The target was a DUF3846 domain-containing protein from Tissierellales.

Target sequence: MGKIEERIRILKIEPQKVSYEKEINNDLEGIQGEVEGLFECIYLDEDCILVCNEEGKLNGMELNRRVGNDIIAGPFFIVGDSNDGEFISLTDEQVEQYKKEFSEIQEFTGEEPEAQAWMEFREFEF

Starting nanobody, numbered sequentially along the chain: QVQLQESGGGLVQPGGSLRLSCAASGRTSTFVSVSWFRQAPGKEREFVATAYRNLGQIFYADSVQGRFTVSRDNAKNTVYLQMNSLKPEDTAVYYCAIKEQVSRGSTERYWGQGTQVTVSS

This is the structural model for those sequences.
């Protein structure tokens, strides 16, 4: 078993803000606190994960950034993925990579196809 | 595309136990999370529990913490919800859901059809 970090360095991205680094507790409370609820993981590559609110659009959170074919709503963060499938701290290189990727503070009308929950609407109702 | 089928529901008395199963079929090699939800008549669907790929800790709703346990049998592509100390308030249709990554920045959630759990004397 590799060593599990109790606190991890992440890159936090919030709507209308430049990204920033912070340390958080590597547990349910720490992670859910950062995204303000139940979270989901979106794998960006073999080494990094995007963690966001699972229902950000359904919860009416502010649109944040475009990622792939989606627009993420609400605060999210980037964190490392270990060979053992654990969340781990980002390296300095990863921090710089994602600061560049998310450097543009994007604006959305709310009418974009990717901003609508209708394609994912059938997933559940709350 | 993944298809899910829940089973194991039924009628049980308060204090009893049931074990729900969620069998996955279709091709899936990378799941993000596995969750259980429930919905009582006339109420909104509510969260029960979620297991994440990258976190050993399973998140349970307060109302079921200590009574319900999620487990997996990867050989059978099946997720289980062990429900102990059942209460009338646990009466609902229970749904399993799996989130799977379909491309960079995109996930999809797949739902089962649900299985009825009724806790009544």
């Amino acid at each position: 078993m590799g060593k599990i970090e109790e606190r991890i360095r992440i890159l936090k991205i919030e709507p209308q803000k430049v990204s920033y680094e912070k340390e958080i507790n590597n547990d349910l409370e720490g992670i859910q606190g950062e995204v303000e609820g139940l979270f989901e993981c979106i794998y960006l590559d073999e080494d990094c994960i995007l963690v966001c609110n699972e229902e950000g659009k359904l919860n009416g959170m502010e649109l944040n950034r475009r990622v792939g074919n989606d627009i993420i709503a609400g605060p999210f963060f980037i964190v490392g993925d270990s060979n053992d499938g654990e969340f781990i701290s980002l390296t300095d290189e990863q921090v710089e990579q994602y600061k560049k990727e998310f450097s543009e503070i994007q604006e959305f009308t709310g009418e974009e196809p990717e901003a609508q929950a209708w394609m994912e609407f059938r997933e559940f109702e709350f | 595309q993944v298809q899910l089928q829940e089973s194991g529901g039924g009628l049980v008395q308060p204090g009893g136990s049931l074990r729900l199963s969620c069998a996955a079929s279709g091709r899936t090699s990378t799941f993000v999370s596995v969750s259980w939800f429930r919905q009582a008549p006339g109420k909104e669907r509510e969260f029960v529990a979620t297991a994440y790929r990258n976190l050993g800790q399973i998140f349970y709703a307060d109302s079921v913490q200590g009574r319900f346990t999620v487990s997996r049998d990867n050989a059978k592509n099946t997720v289980y919800l062990q429900m102990n100390s059942l209460k009338p308030e646990d009466t609902a249709v229970y749904y399993c859901a799996i989130k799977e990554q379909v491309s960079r920045g995109s996930t999809e959630r797949y739902w089962g059809q649900g299985t009825q759990v009724t806790v009544s004397s």

All structures and outcomes were computational predictions, and nothing was measured in the laboratory.

## Position 101

After the mutation of glutamine 101 to leucine in the binder's CDR3, the predicted affinity for the target was lower. The glutamine had rested against the target's Ile42 and Tyr43 and hydrogen-bonded to the Tyr43 backbone. A leucine side chain cannot form that bond, which may explain the loss, although no reliable pose was obtained. The starting sequence remained the working design.

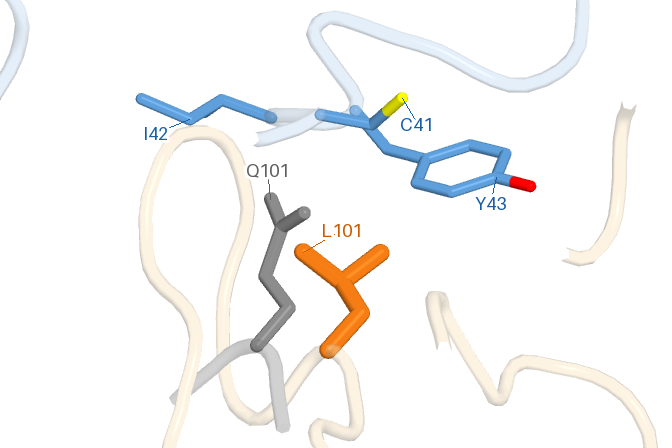
Glutamine 101 to leucine beside target Cys41, Ile42 and Tyr43, with the old side chain gray, the new one orange and the target's residues blue. Each close-up shows one of several predicted models, with close polar atoms joined by dashes; the description keeps to bonds found in a majority of the models.

## Position 53

The binder was changed in CDR2 by mutating arginine 53 to asparagine. Predicted binding was impaired, and the candidate was dropped. The arginine had lain against the target's Tyr43, which the shorter asparagine may have been unable to reach, but the new pose was too uncertain to tell.

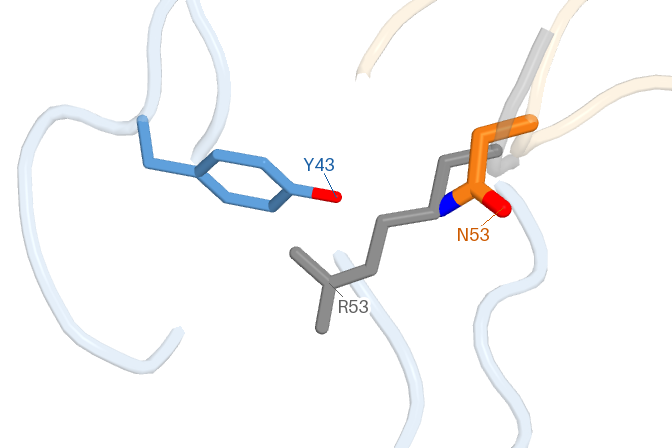
Arginine 53 to asparagine beside target Tyr43.

## Position 52

With tyrosine 52 mutated to leucine in CDR2, the modelled interface became much stronger. The tyrosine had contacted the target's Phe39 and hydrogen-bonded to its backbone, whereas the leucine met Gly85 and Phe87 in a shifted pose. The binder's Phe47 now reached target Leu28, and its Arg53 reached Gly85 and the Ser82 backbone, while its Asn54 lost Tyr43, Ile49 and Asp81. The smaller hydrophobic side chain probably allowed a better overall seating. This candidate became the working design.

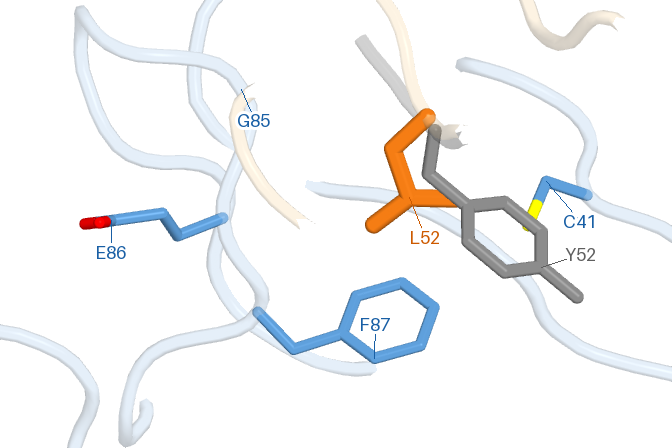
Tyrosine 52 to leucine near target Cys41, Gly85 and Phe87, with the old binder laid onto the new pose.

## Position 58

After the mutation of isoleucine 58 to valine in CDR2, the predicted affinity was higher, and the valine was carried forward. Neither residue touched the target consistently. Elsewhere, the binder's Gln101 gained contact with target Ile42, while its Leu52 left Gly85 and its Arg53 and Arg104 lost hydrogen bonds to Tyr43 and Leu44, respectively. These contacts did not explain the gain.

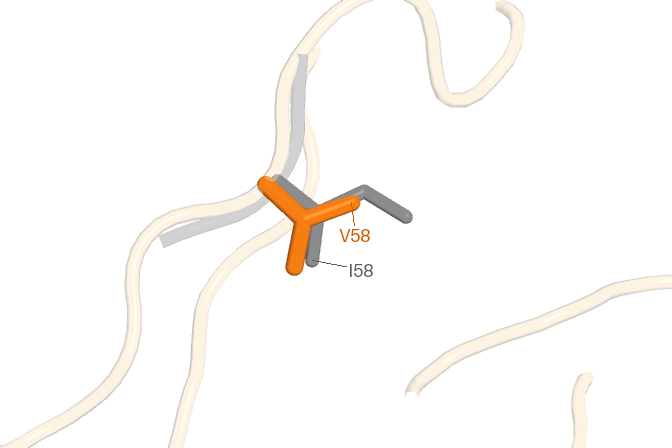
Isoleucine 58 to valine, with no target residue close enough to be drawn.

## Position 54

The next candidate mutated asparagine 54 to arginine in CDR2. What followed for predicted binding was severe impairment, and it was set aside. The asparagine had only grazed the target's Asn83 and Asp84; the arginine pressed against both and formed a salt bridge with Asp81. However, the binder's neighbouring Arg53 lost its hold on Ser82 and Gly85, suggesting that the larger residue disturbed a more useful arrangement.

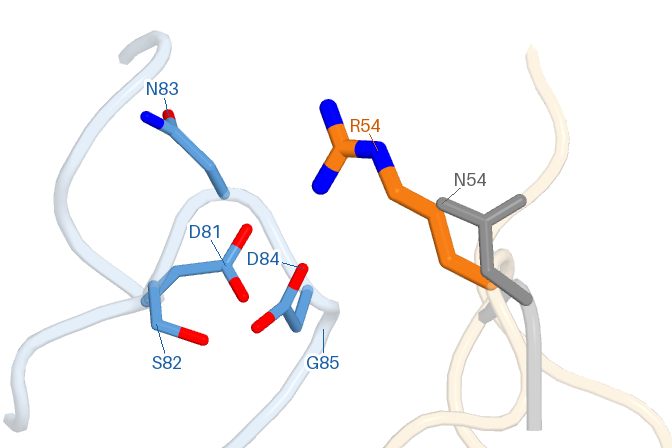
Asparagine 54 to arginine beside the target segment from Asp81 to Gly85.

## Positions 54 and 59

Under two CDR2 mutations, asparagine 54 to phenylalanine and phenylalanine 59 to serine, the modelled interface became much weaker. In a shifted pose, the new phenylalanine settled among the target's Cys41, Tyr43, Ile49, Asp81, Gly85 and Phe87. The binder's Phe59 had covered target Asp27, Leu28, Ile31, Phe39 and Phe87, but serine merely brushed Leu38. Uncovering that largely hydrophobic patch was plausibly costly, although the two effects could not be separated. Neither mutation was kept.

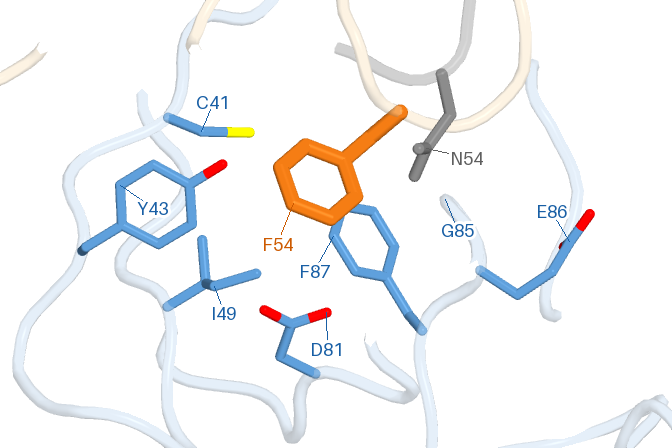
Asparagine 54 to phenylalanine near target Tyr43, Ile49, Asp81 and Phe87, with the old binder laid onto the new pose.

## Positions 52 and 59

After the mutations of leucine 52 to valine and phenylalanine 59 to leucine, the predicted affinity was much lower, and both were discarded. Both original residues had touched the target's Phe87. Shrinking them together may have left that hydrophobic surface poorly covered, but the candidate could not be placed with confidence.

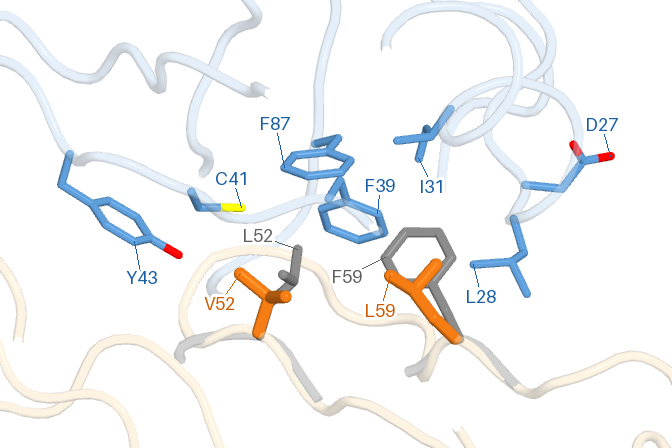
Leucine 52 to valine and phenylalanine 59 to leucine near target Leu28, Phe39 and Phe87, with the variant laid onto the earlier design's pose.

## Positions 109 and 110

CDR3 was changed by mutating arginine 109 to tyrosine and tyrosine 110 to methionine. Predicted binding suffered, and the working design stood. The arginine's salt bridge with target Glu54 gave way to a glancing contact, and position 110 lost its faint contact with Phe124. The binder's Lys99 also lost its bridge to Glu54, though its Arg45 gained one. Poorer charge pairing was a possible cause, but neither mutation was tested alone.

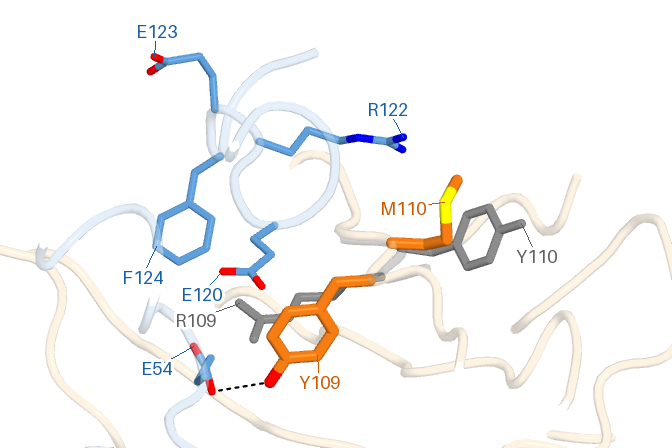
Arginine 109 to tyrosine and tyrosine 110 to methionine near target Glu54, Arg122 and Phe124.

## Position 57

With glutamine 57 mutated to histidine in CDR2, the modelled interface became far weaker, and the glutamine was retained. It had touched the target's Ile4 and hydrogen-bonded to Asn26 and the Phe87 backbone. A rigid ring probably could not bridge these partners as the flexible amide did, though no dependable pose emerged to show this.

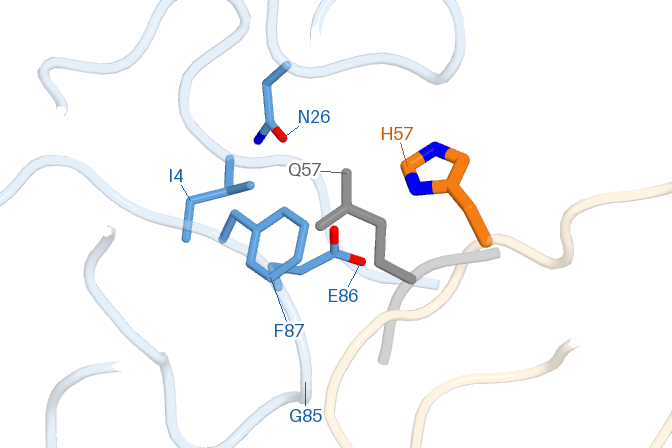
Glutamine 57 to histidine near target Ile4, Asn26 and Phe87.

## Position 104

After the mutation of arginine 104 to glycine in CDR3, the predicted affinity was about the same. The arginine's contact with target Leu44 and salt bridge with target Glu101 were replaced by a hydrogen bond between the glycine and target Asn69 backbones. Either this compensated or the arginine had contributed little. The mutation was not adopted.

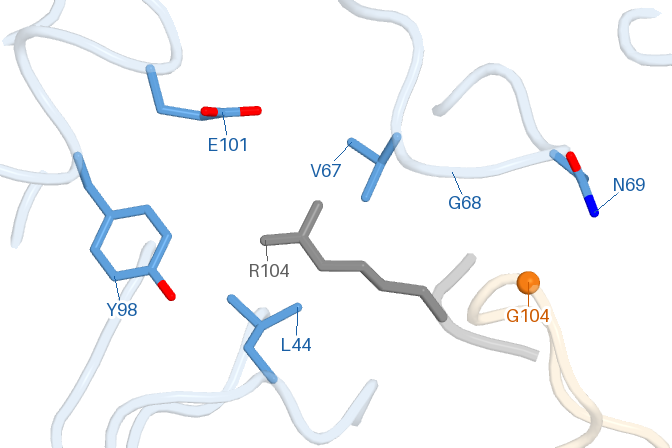
Arginine 104 to glycine near target Leu44, Asn69 and Glu101.

## Position 50

The binder was changed by mutating threonine 50 to serine in CDR2. The result was a large impairment of predicted binding, so threonine stayed. It had rested on the target's Phe39, whereas serine, lacking the methyl group, made no lasting contact. The binder's Arg53 also lost Ser82 and Gly85, and its Lys99 lost Glu54, so this small contact may have helped to position the wider interface.

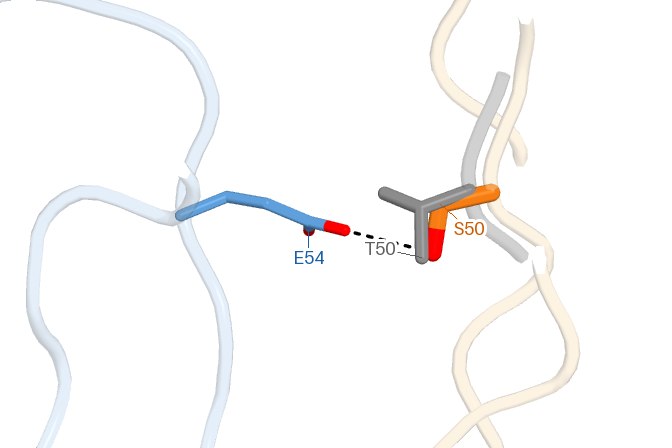
Threonine 50 to serine with target Glu54, the old binder laid onto the new pose.

## Position 101 revisited

Under the mutation of glutamine 101 to tryptophan, the modelled interface became much weaker, and the candidate was rejected. The tryptophan still touched the target's Tyr43, but the Ile42 contact and the backbone hydrogen bond disappeared as the pose shifted. Together with the leucine result, this suggested that the edge of this target strand suited a polar amide better than a hydrophobic group.

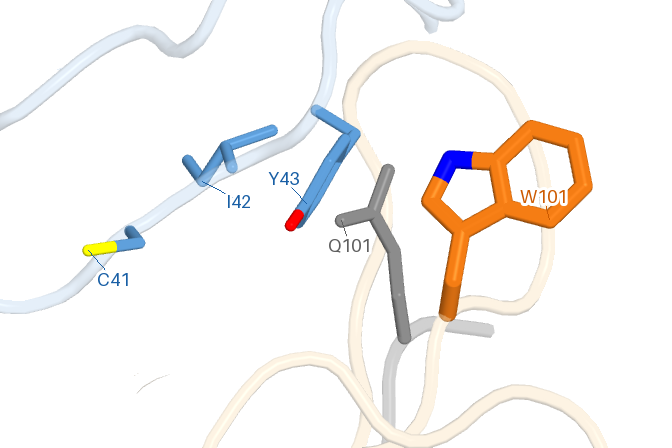
Glutamine 101 to tryptophan beside target Cys41, Ile42 and Tyr43.

## Position 52 revisited

After the mutation of leucine 52 to valine alone, the predicted affinity was lower, and leucine was kept. Valine still met the target's Phe87, but the binder's Arg53 lost Ser82 and Gly85, and its Lys99 lost Glu54. The shorter side chain may have seated the loop differently. The loss was smaller than when leucine 59 accompanied it, implying that the binder's Phe59 mattered too.

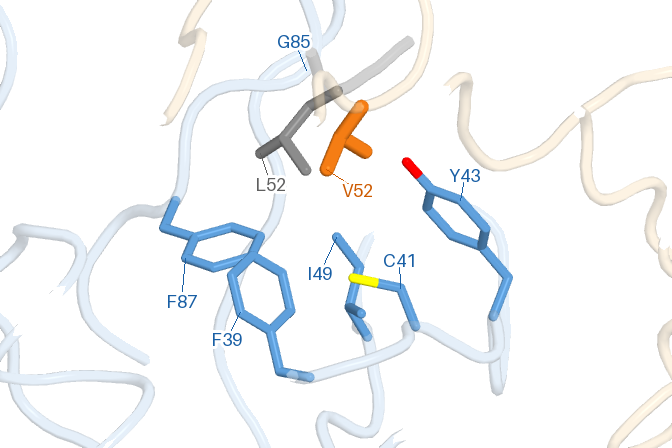
Leucine 52 to valine near target Phe39, Gly85 and Phe87.

## Positions 52 and 104

Another candidate combined leucine 52 to histidine with arginine 104 to tyrosine. Predicted binding was severely impaired, and neither was retained. No credible pose showed what became of the former contacts with target Phe87, Leu44 and Glu101. A polar histidine might have suited Phe87 poorly, but a bulky ring at position 104 could also have been responsible.

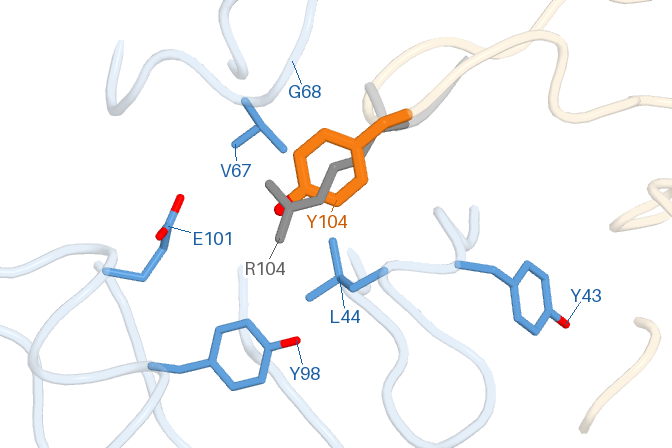
Arginine 104 to tyrosine near target Leu44, Tyr98 and Glu101.

## Position 53 revisited

With arginine 53 mutated to glycine, the modelled interface became far weaker, and the working design was unchanged. The arginine had lain against the target's Tyr43 and Gly85, formed a salt bridge with Asp81 and hydrogen-bonded to the Ser82 backbone. Glycine kept none of these contacts. As with asparagine, the loss pointed to a need for length and probably positive charge.

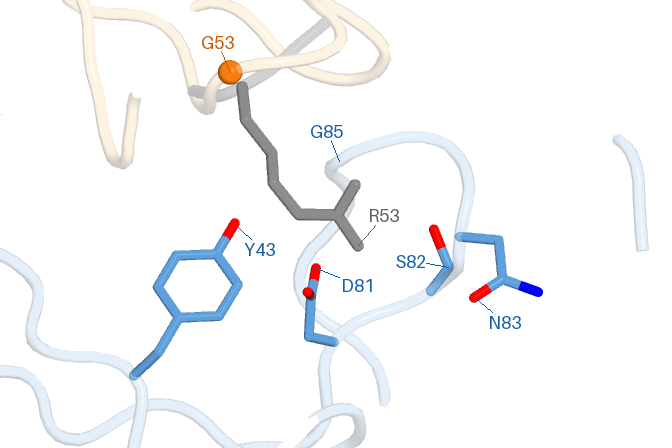
Arginine 53 to glycine near target Tyr43, Asp81, Ser82 and Gly85.

## Position 107

After the mutation of threonine 107 to glutamine in CDR3, the predicted affinity was essentially unchanged. A hydrogen bond to the target's Glu40 was exchanged for one to the Cys41 backbone and a contact with Ile42. The trade appeared even, and threonine remained.

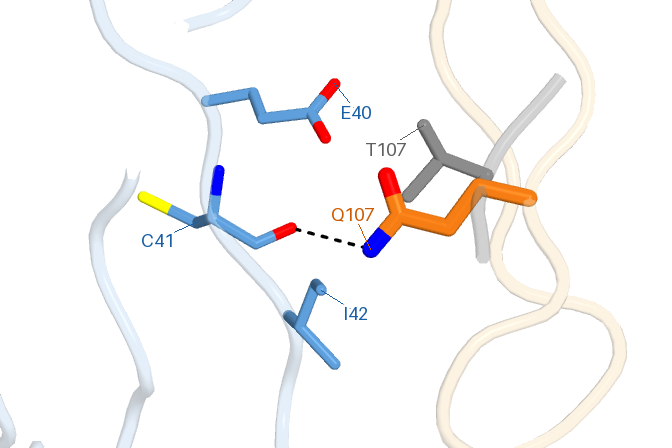
Threonine 107 to glutamine beside target Glu40, Cys41 and Ile42.

## Positions 99 and 108

CDR3 was changed by mutating lysine 99 to arginine and glutamate 108 to threonine. Predicted binding was enhanced, and both entered the working design. Arginine kept the lysine's salt bridges with target Glu40 and Glu54, while position 108 moved from skimming Glu123 to skimming Arg122. Arginine's broader charged group, or the removal of a negative charge near an acidic surface, could have helped, but the contacts did not show which.

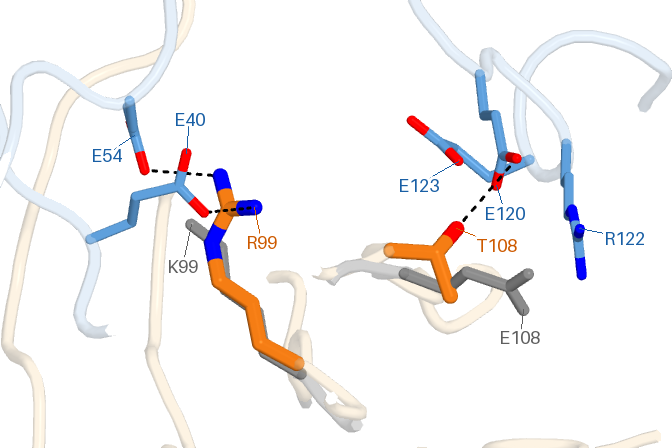
Lysine 99 to arginine and glutamate 108 to threonine near target Glu40, Glu54, Arg122 and Glu123.

## Position 54 revisited

Under the mutation of asparagine 54 to phenylalanine alone, the modelled interface became much weaker, and the candidate was dropped. Like asparagine, the ring only grazed the target's Asn83 and Asp84, and the binder's Val32 gained contact with Cys41, so the contacts offered little explanation. Taken with the arginine result, the loss suggested that bulk was poorly tolerated here.

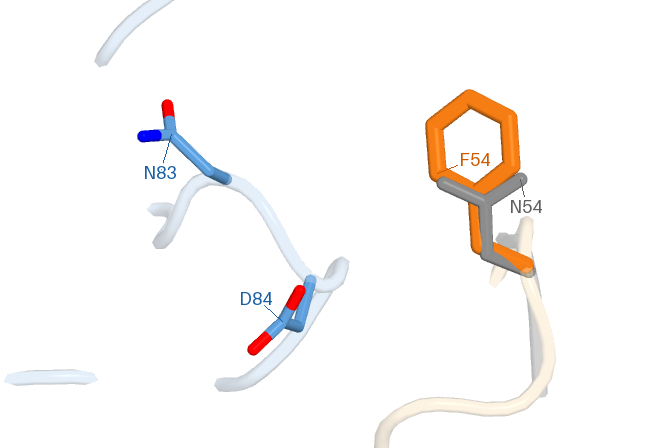
Asparagine 54 to phenylalanine beside target Asn83 and Asp84.

## The resulting design

The best design carried tyrosine 52 to leucine, isoleucine 58 to valine, lysine 99 to arginine and glutamate 108 to threonine. It was predicted to bind far better than the starting nanobody, with a confidently modelled interface.

Final sequence: QVQLQESGGGLVQPGGSLRLSCAASGRTSTFVSVSWFRQAPGKEREFVATALRNLGQVFYADSVQGRFTVSRDNAKNTVYLQMNSLKPEDTAVYYCAIREQVSRGSTTRYWGQGTQVTVSS

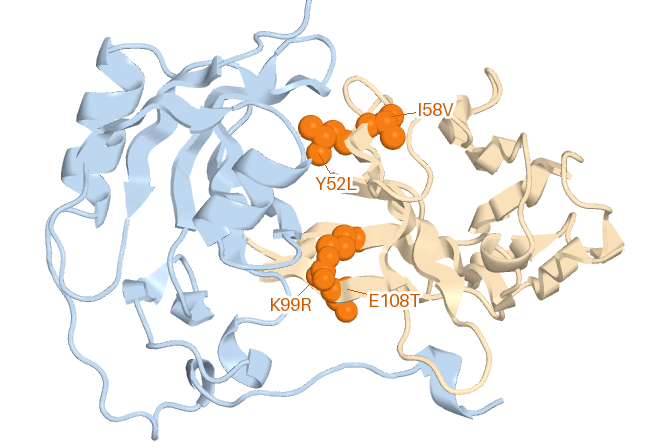
The whole final complex, with the target pale blue, the binder pale orange and the side chains that differ from the start as orange spheres.

The predictions favored hydrophobic cover for the target's Leu28, Phe39 and Phe87, supplied by the binder's Phe47, Thr50, Leu52 and Phe59, with leucine preferred to tyrosine or valine at position 52. They also favored positive charge opposite acidic residues: the binder's Arg53 against target Asp81, Arg99 against Glu40 and Glu54, and probably Arg109 against Glu54 and Glu55. Glutamines at binder positions 57 and 101 were preferred for reaching the target backbone at Phe87 and Tyr43, respectively. Positions 104 and 107 each tolerated a substitution.

The predictions argued against shortening the binder's side chains at 50, 53 or 59, replacing either of those glutamines, and enlarging Asn54, even when a larger residue made new contacts.